# Side-chain replacements in a minibinder for a Tc5 transposase domain protein

The target is the Transposase Tc5 C-terminal domain-containing protein from Caenorhabditis briggsae.

Target sequence: MLILDNKMLEAYELFMDGTLGPKAFMVLSEPTGHFPPTRPIPNCPNLEVRAGKSHIMTKDMMCDWLKSCVFIPSVPKKLFMLIDSWPSFKDHQTIENCVPRGYDVTIRNVPPNTTGLIQPLDAHWNGPWKNFLKKFTAYALIFYPDYIIAQRNNEIWMISLVYHQFSAREFQPFLKYSWKKTGYSDFYSPFLTPSEYCFGKVDHEDCYSPNCPNLAFIKCSRCKEFICFEHFIIKDKHLCTSV

Starting binder: NDEEEEIRKALEKFAKILDFSFDPFFEKFMKLFEKIKKENKGENLSIKQILRIAFHEFFADDDAISIFDKR

Predicted structure:
């Protein structure tokens, strides 16, 4: 089960079992349509990052997304896809041509102006996702003003690190609720949002890193350690292997 | 006062970047900041320490943050 976040330049795969696709798809606007060799992008293990001349999802970009993020070995062979009504996404023949052999895919476009009601990503994901990202921007501006979080590569790392946190097993009930909220499931289990879990009780904790004098910025949703902003995103990139 | 001015400058940048309604956001944040400062008066906490406590208390609640979004 796949849902595309049409907020742009980002595509996510949210499944009804409360899991996220292993990689998010990210498109950045570059004047030449490619990244300059003198300023390479970081290699984030959970992102597929592309450059385009605009932030519009072209048919070629859609096929790239489908092949790199959607139709991968871990995804079930029979799929029902809910996707936005972008012009490229209405071309079901192009989508079918990108589908690897052995997949049985049913595609349903979400009508315009109804996504907040019947699209799980818009109804339940986008708000918590944006609010989680706001904490990084606020913290950097207040406590690390020399760290320019809006710079391209810093933003790419932030997206990678936050996606890693949202993918934690801890948040499977939170993610499953997006399908219940929009009427596709009856499943419910109590949950904390990622912001409530990761930032709820952090203010008195020390950073887990040996000899680090900093107070924690975040509780990792995966390894459960308390981590300062420097060791989470500035000096280190906290991409732990815990589930 | 100088400490309030520094906090205001940082939060103005934050609100501009996120398109927040600054005045109600700043007012609510500073009420929390002053509450924490008063409650910890005997602890000799620095302004930076008080800010970290206020940040985590204020930004832990997604519903509280979202009321400042412009429409």

All structures here are computer models of the target with its binder, and the outcomes are predictions drawn from them, not measurements.

## 1. Phe55 to Tyr

The first mutant changed Phe55 to Tyr in the binder's third helix. The starting design could not be placed reliably on the target, so Phe55 had no contacts to assign.

The replacement gave a predicted gain, and this mutant became the parent, the design to beat. Tyr55 lay against the target's Lys135, Ala138, Tyr139 and Phe143 and hydrogen-bonded to the Lys135 backbone. The added hydroxyl probably gave the ring a polar anchor that helped fix its orientation.

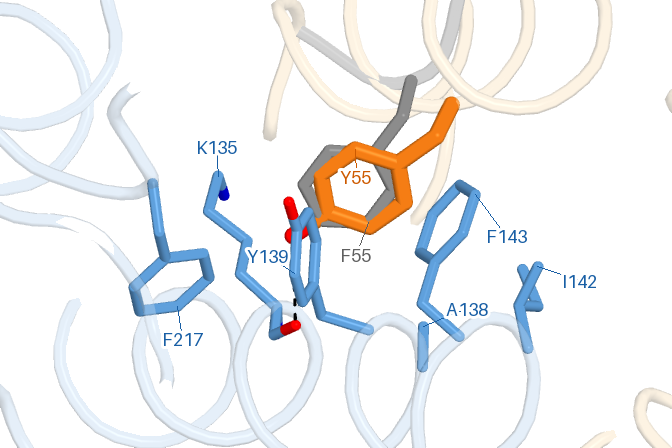
Phe55 to Tyr, with the old side chain in gray, the new one in orange, and target residues including Lys135, Tyr139 and Phe143 in blue. Dashes in these pictures mark polar contacts in a single prediction; the text goes by what most predictions agree on, which may be fewer bonds.

## 2. Leu18 to Arg, Arg52 to Gly, Phe59 to Tyr, Asp62 to Glu

This mutant combined Leu18 to Arg, Arg52 to Gly, Phe59 to Tyr and Asp62 to Glu. In the parent, Leu18 touched the target's Lys134, while Phe59 met target residues Lys135 and Ala138. Arg52 packed on the target's Phe143, Asp203 and Leu215, with hydrogen bonds to Tyr139 and the backbone of Asp203 and Ala216. Asp62 engaged the target's Asn131, Lys135 and Ser195.

It was a far poorer predicted binder, with no dependable binding position. Stripping away the well-connected arginine side chain is a plausible cause, but no single replacement can be blamed.

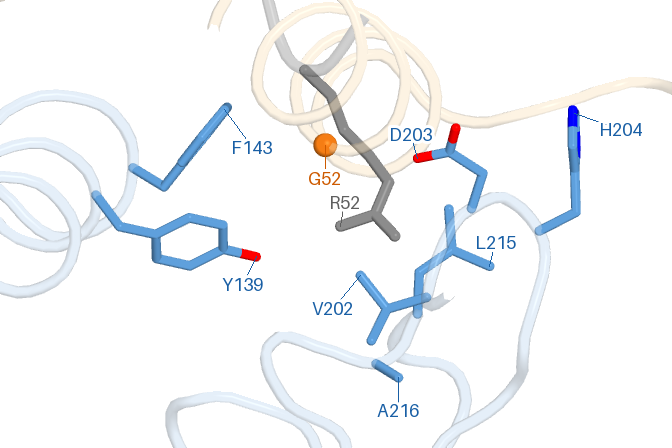
Arg52 to Gly, shown with target residues including Tyr139, Phe143, Asp203 and Leu215.

## 3. Phe14 to Val

In the binder's first helix, Phe14 rested on the target's Lys134, Thr137, Ala138 and Leu141.

Changing it to Val brought a large predicted gain and a new parent. Val14 sat on a nonpolar patch formed by the target's Ala138, Leu141 and Ile142, while binder Lys13 lost touch with Leu141. The ring may have been too bulky here, with the compact valine letting the helices fit together better.

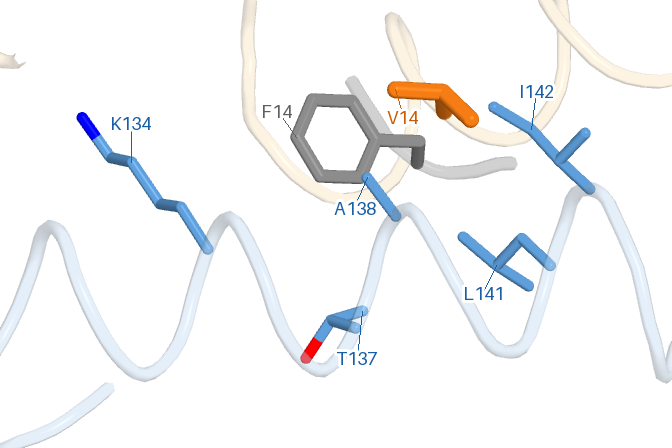
Phe14 to Val, near the target's Ala138, Leu141 and Ile142.

## 4. His56 to Asn

His56, in the binder's third helix, leaned on the target's Asp203.

With Asn in its place, the mutant scored level with the parent and was not kept. Asn56 made the same contact, although binder Arg52 lost its hydrogen bond to the Asp203 backbone. The histidine ring seemed dispensable.

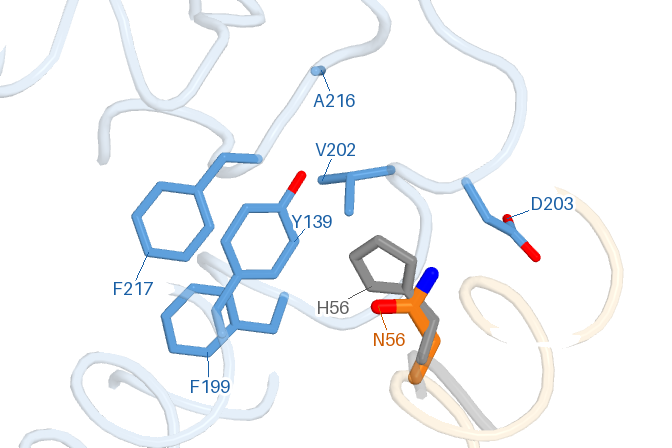
His56 to Asn, with the target's Asp203 and its neighbors.

## 5. Tyr55 to Ile

The binder's Tyr55 hydrogen-bonded to the backbone of target Lys135 and packed on Ala138, Tyr139 and Phe143.

Ile at this position was predicted to destabilize the complex severely. It touched the target's Lys135, Ile142 and Phe143 but could not supply the hydrogen bond. Binder Phe59 and Asp62 also lost their polar links to Lys135, and binder His56 shifted onto that lysine. Since neither Phe nor Ile matched Tyr, this site probably wants a ring tipped with a hydroxyl.

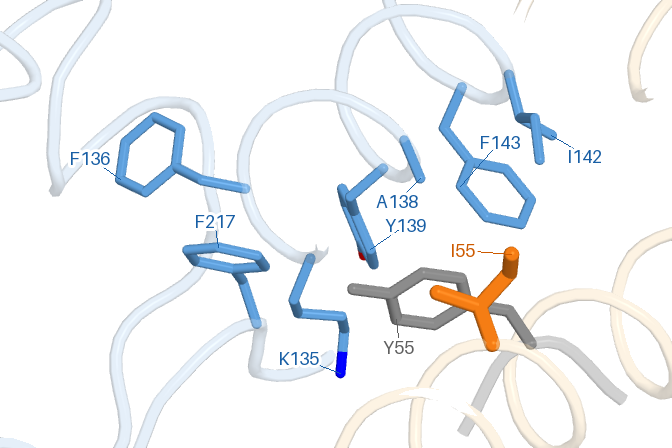
Tyr55 to Ile, among target residues including Lys135, Tyr139, Ile142 and Phe143.

## 6. Asp69 to Val

Asp69, in the binder's C-terminal tail, formed a salt bridge with the target's Lys134.

Replacing it with Val left predicted binding essentially unchanged, and the parent stayed. Val69 only grazed the lysine, while small contacts shifted elsewhere. A salt bridge from a loose tail may be worth little, as water competes for both charges.

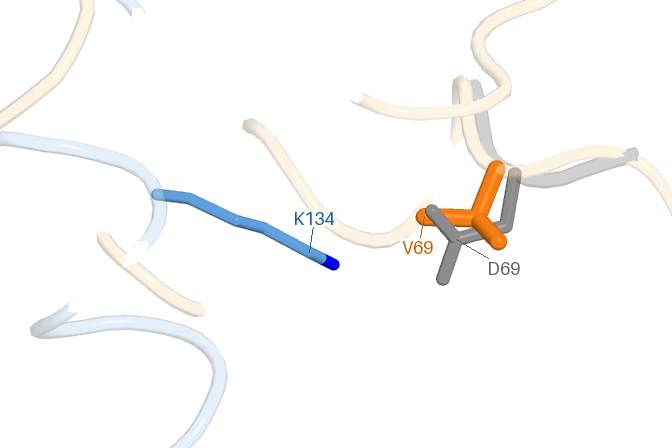
Asp69 to Val, beside the target's Lys134.

## 7. Ala60 to Gly

Ala60, in the binder's third helix, just brushed the target's Lys135.

The Gly mutant was neither better nor poorer as a predicted binder and was set aside. Gly60 had no lasting target contact, but the missing methyl group had apparently contributed little in this parent.

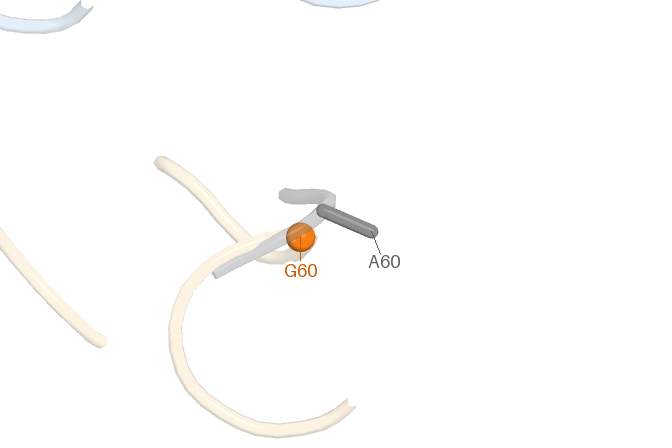
Ala60 to Gly, with no target residue close enough to be drawn.

## 8. Ile17 to Ala, Leu18 to Asn, Ser46 to Thr, Ser66 to Asp

The replacements here were Ile17 to Ala, Leu18 to Asn, Ser46 to Thr and Ser66 to Asp. In the first helix, Ile17 had packed on the target's Leu141, and Leu18 on its Lys134 and Thr137. Neither serine had a persistent partner on the target.

The mutant was superior by the score, and all four replacements were carried forward. Asn18 kept leucine's contacts and added a hydrogen bond to the backbone of target Lys134, while Asp66 hydrogen-bonded to target Asn131. Ala17 only skimmed the target, and Thr46 stayed clear. Binder Asp62 also gained a hydrogen bond to target Ser195. The new polar contacts may explain the predicted gain, though no replacement was tested alone.

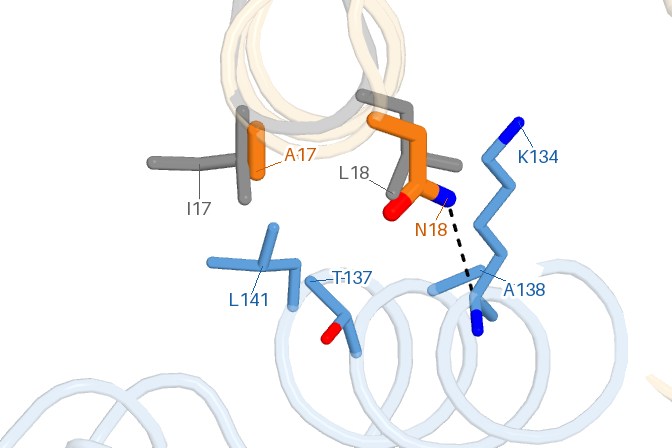
Leu18 to Asn and Ile17 to Ala, facing the target's Lys134, Thr137, Ala138 and Leu141.

## 9. Ala10 to Ile

Ala10, in the binder's first helix, lay at the fringe of the target's Leu141 and Ile142.

Ile there produced no clear predicted gain or loss, so Ala remained. Ile10 packed on target Ile142, as did binder Leu51, but binder Leu11 lost that same partner. The extra bulk seemed mostly to trade one nonpolar contact for another.

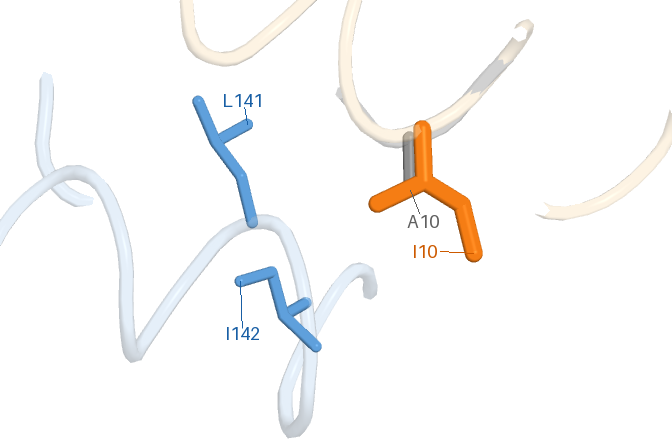
Ala10 to Ile, next to the target's Leu141 and Ile142.

## 10. Ala60 to Gly

Ala60 to Gly was now tried in the updated parent, where the binder's alanine packed on the target's Phe199.

This mutant scored below the parent. Gly60 made no steady contact, and binder Asn18 and His56 lost their packing on target Thr137 and Phe217, respectively. Unlike in mutant 7, the methyl group had a nonpolar partner to lose, which may explain the difference. The same replacement can behave differently once the surrounding interface has shifted.

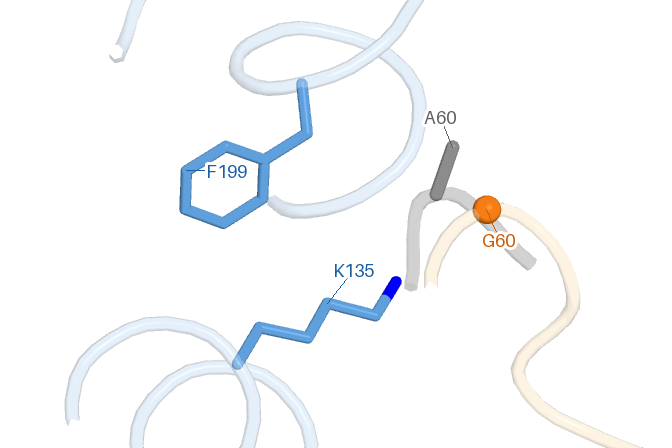
Ala60 to Gly, shown with the target's Lys135 and Phe199.

## 11. Asp62 to Asn

Asp62, in the binder's fourth helix, formed a salt bridge with the target's Lys135, hydrogen-bonded to its Ser195 and touched its Asn131.

The change to Asn caused a large predicted loss. Asn62 held only a hydrogen bond to Lys135. Because the two side chains are nearly the same shape, the negative charge was probably what mattered, in contrast to the expendable charge at binder position 69.

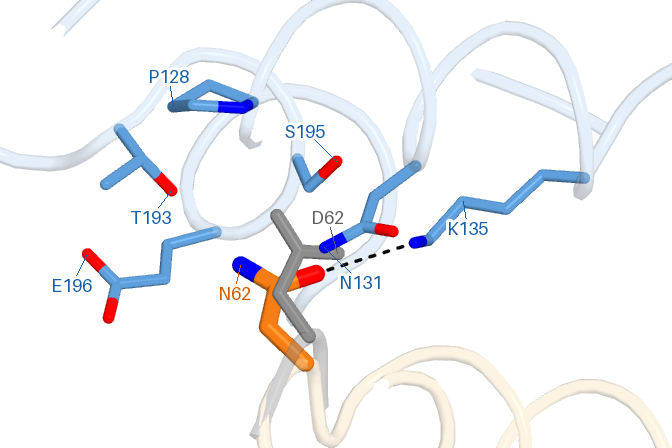
Asp62 to Asn, with target residues including Asn131, Lys135 and Ser195.

## 12. His56 to Phe, Ala60 to Gly, Asp69 to Ser, Arg71 to Gln

This mutant carried His56 to Phe, Ala60 to Gly, Asp69 to Ser and Arg71 to Gln. His56 had touched the target's Val202, Asp203 and Phe217, and Ala60 its Phe199. In the tail, Asp69 paired with target Lys134, and Arg71 sat near the like-charged target Lys130.

Together they scored about even with the parent and were not adopted. Phe56 extended its packing to target Tyr139, Ser69 hydrogen-bonded to Lys134, and Gly60 and Gln71 had no stable contacts. The other replacements may have offset the cost of Gly60, but their effects cannot be separated. Binder Asp62 lost its contacts with target Asn131 and Ser195 yet kept its salt bridge, again suggesting that the charge pair mattered most.

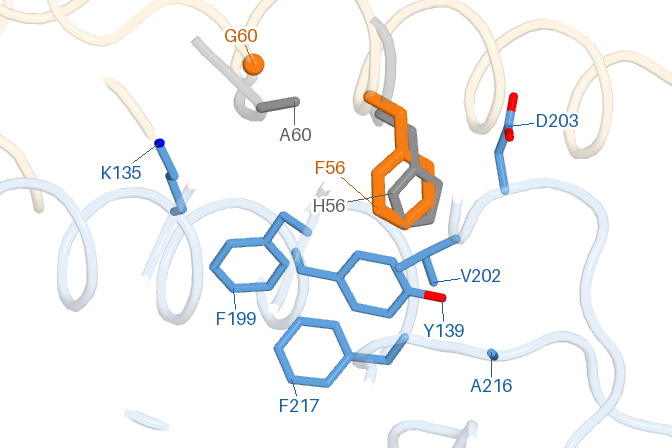
His56 to Phe and Ala60 to Gly, near target residues including Tyr139, Phe199, Val202 and Phe217.

## 13. Ile67 to Lys

Ile67, in the binder's fourth helix, had no regular contact with the target.

Lys there made no real difference to predicted binding, and the parent was retained. The lysine also stayed off the target, which probably explains why such a different side chain was tolerated.

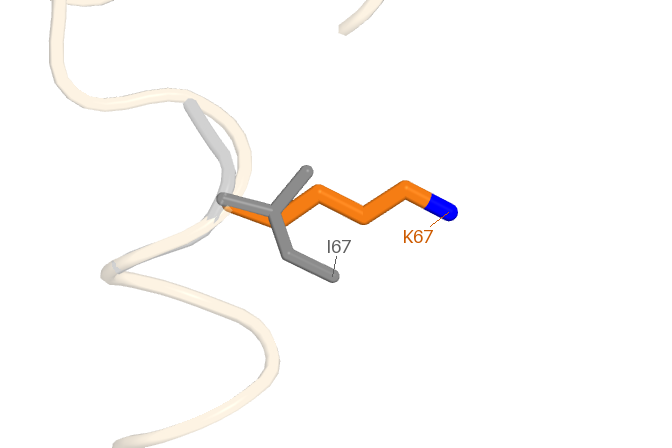
Ile67 to Lys, with no target residue within drawing range.

## 14. Ile65 to Leu

On the same binder helix, Ile65 packed against the target's Asn131 and Lys135.

The Leu mutant tied with the parent by the score and went no further. Leu65 kept only the Asn131 contact, so the exact branching of this side chain appeared unimportant.

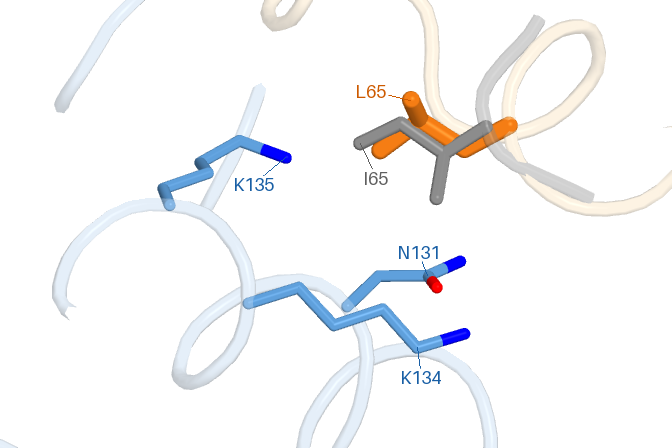
Ile65 to Leu, beside the target's Asn131, Lys134 and Lys135.

## 15. Phe59 to Gln

Phe59, in the binder's third helix, packed on the target's Ala138, and its backbone hydrogen-bonded to target Lys135.

With Gln, the mutant was far inferior by the score, and its position on the target became uncertain. Glutamine has the same backbone, so the lost ring is the likelier cause, whether it supported the interface or the binder's own fold. The Tyr tried here in mutant 2 came with other replacements and could not settle whether another ring would serve.

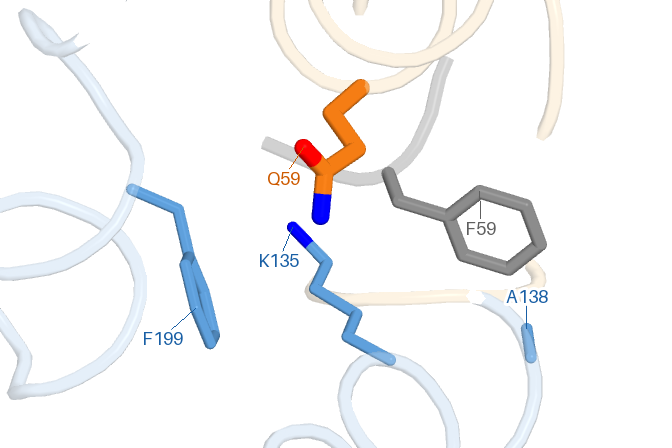
Phe59 to Gln, shown with the target's Lys135, Ala138 and Phe199.

## 16. Arg71 to Lys

The binder's C-terminal Arg71 lay close to the target's Lys130, a potentially repulsive pairing.

Changing it to Lys was predicted neither to stabilize nor to destabilize the complex, and it was not kept. Lys71 had no settled target contact, suggesting that any repulsion at this chain end had cost little.

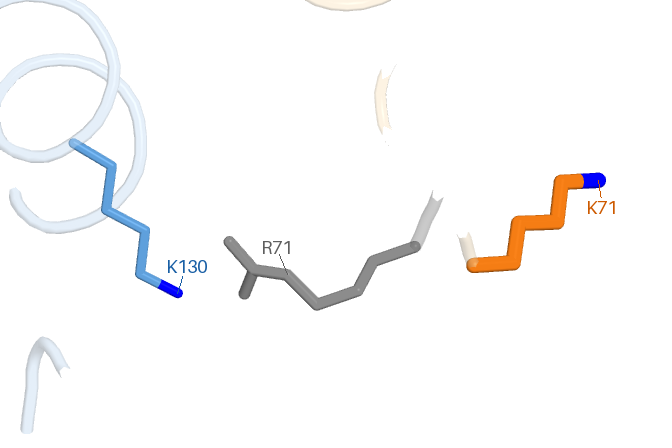
Arg71 to Lys, with the target's Lys130.

## The final design and what the target wants

Mutant 8 was the best overall, a far better predicted binder than the start and with a confidently modeled interface. It carried Phe14 to Val, Ile17 to Ala, Leu18 to Asn, Ser46 to Thr, Phe55 to Tyr and Ser66 to Asp.

Final binder: NDEEEEIRKALEKVAKANDFSFDPFFEKFMKLFEKIKKENKGENLTIKQILRIAYHEFFADDDAIDIFDKR

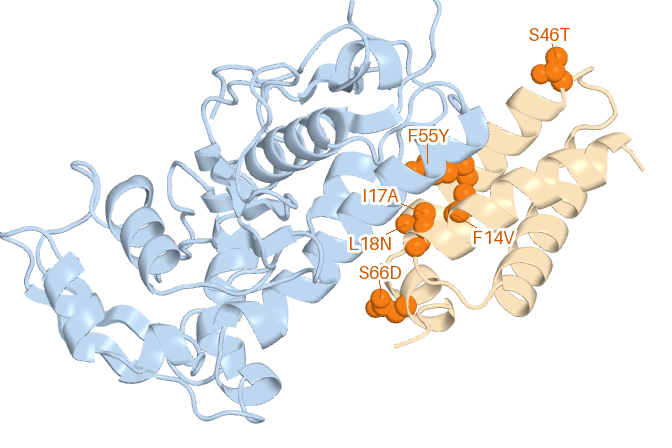
The final complex, with the target in pale blue, the binder in pale orange, and side chains that differ from the start as orange spheres.

The predictions favored a binder built around the target helix bearing Lys135, Ala138, Leu141 and Ile142. At binder position 14, that meant compact, nonpolar Val rather than Phe. It also meant Tyr at 55 to pack and bond to the Lys135 backbone, Phe at 59 against Ala138, and negatively charged Asp at 62 to pair with Lys135.

Binder Ala60 was preferred over Gly once it reached target Phe199. Arg52, spanning the target's Phe143 and Asp203, and the hydrogen-bonding Asn18 and Asp66 also looked worth keeping, though each was changed only in combination. Binder positions 10, 56, 65, 67, 69 and 71 tolerated the replacements tried.

The predictions argued most strongly against a bulky ring at binder position 14, losing the ring at 55 or 59, and neutralizing the charge at 62.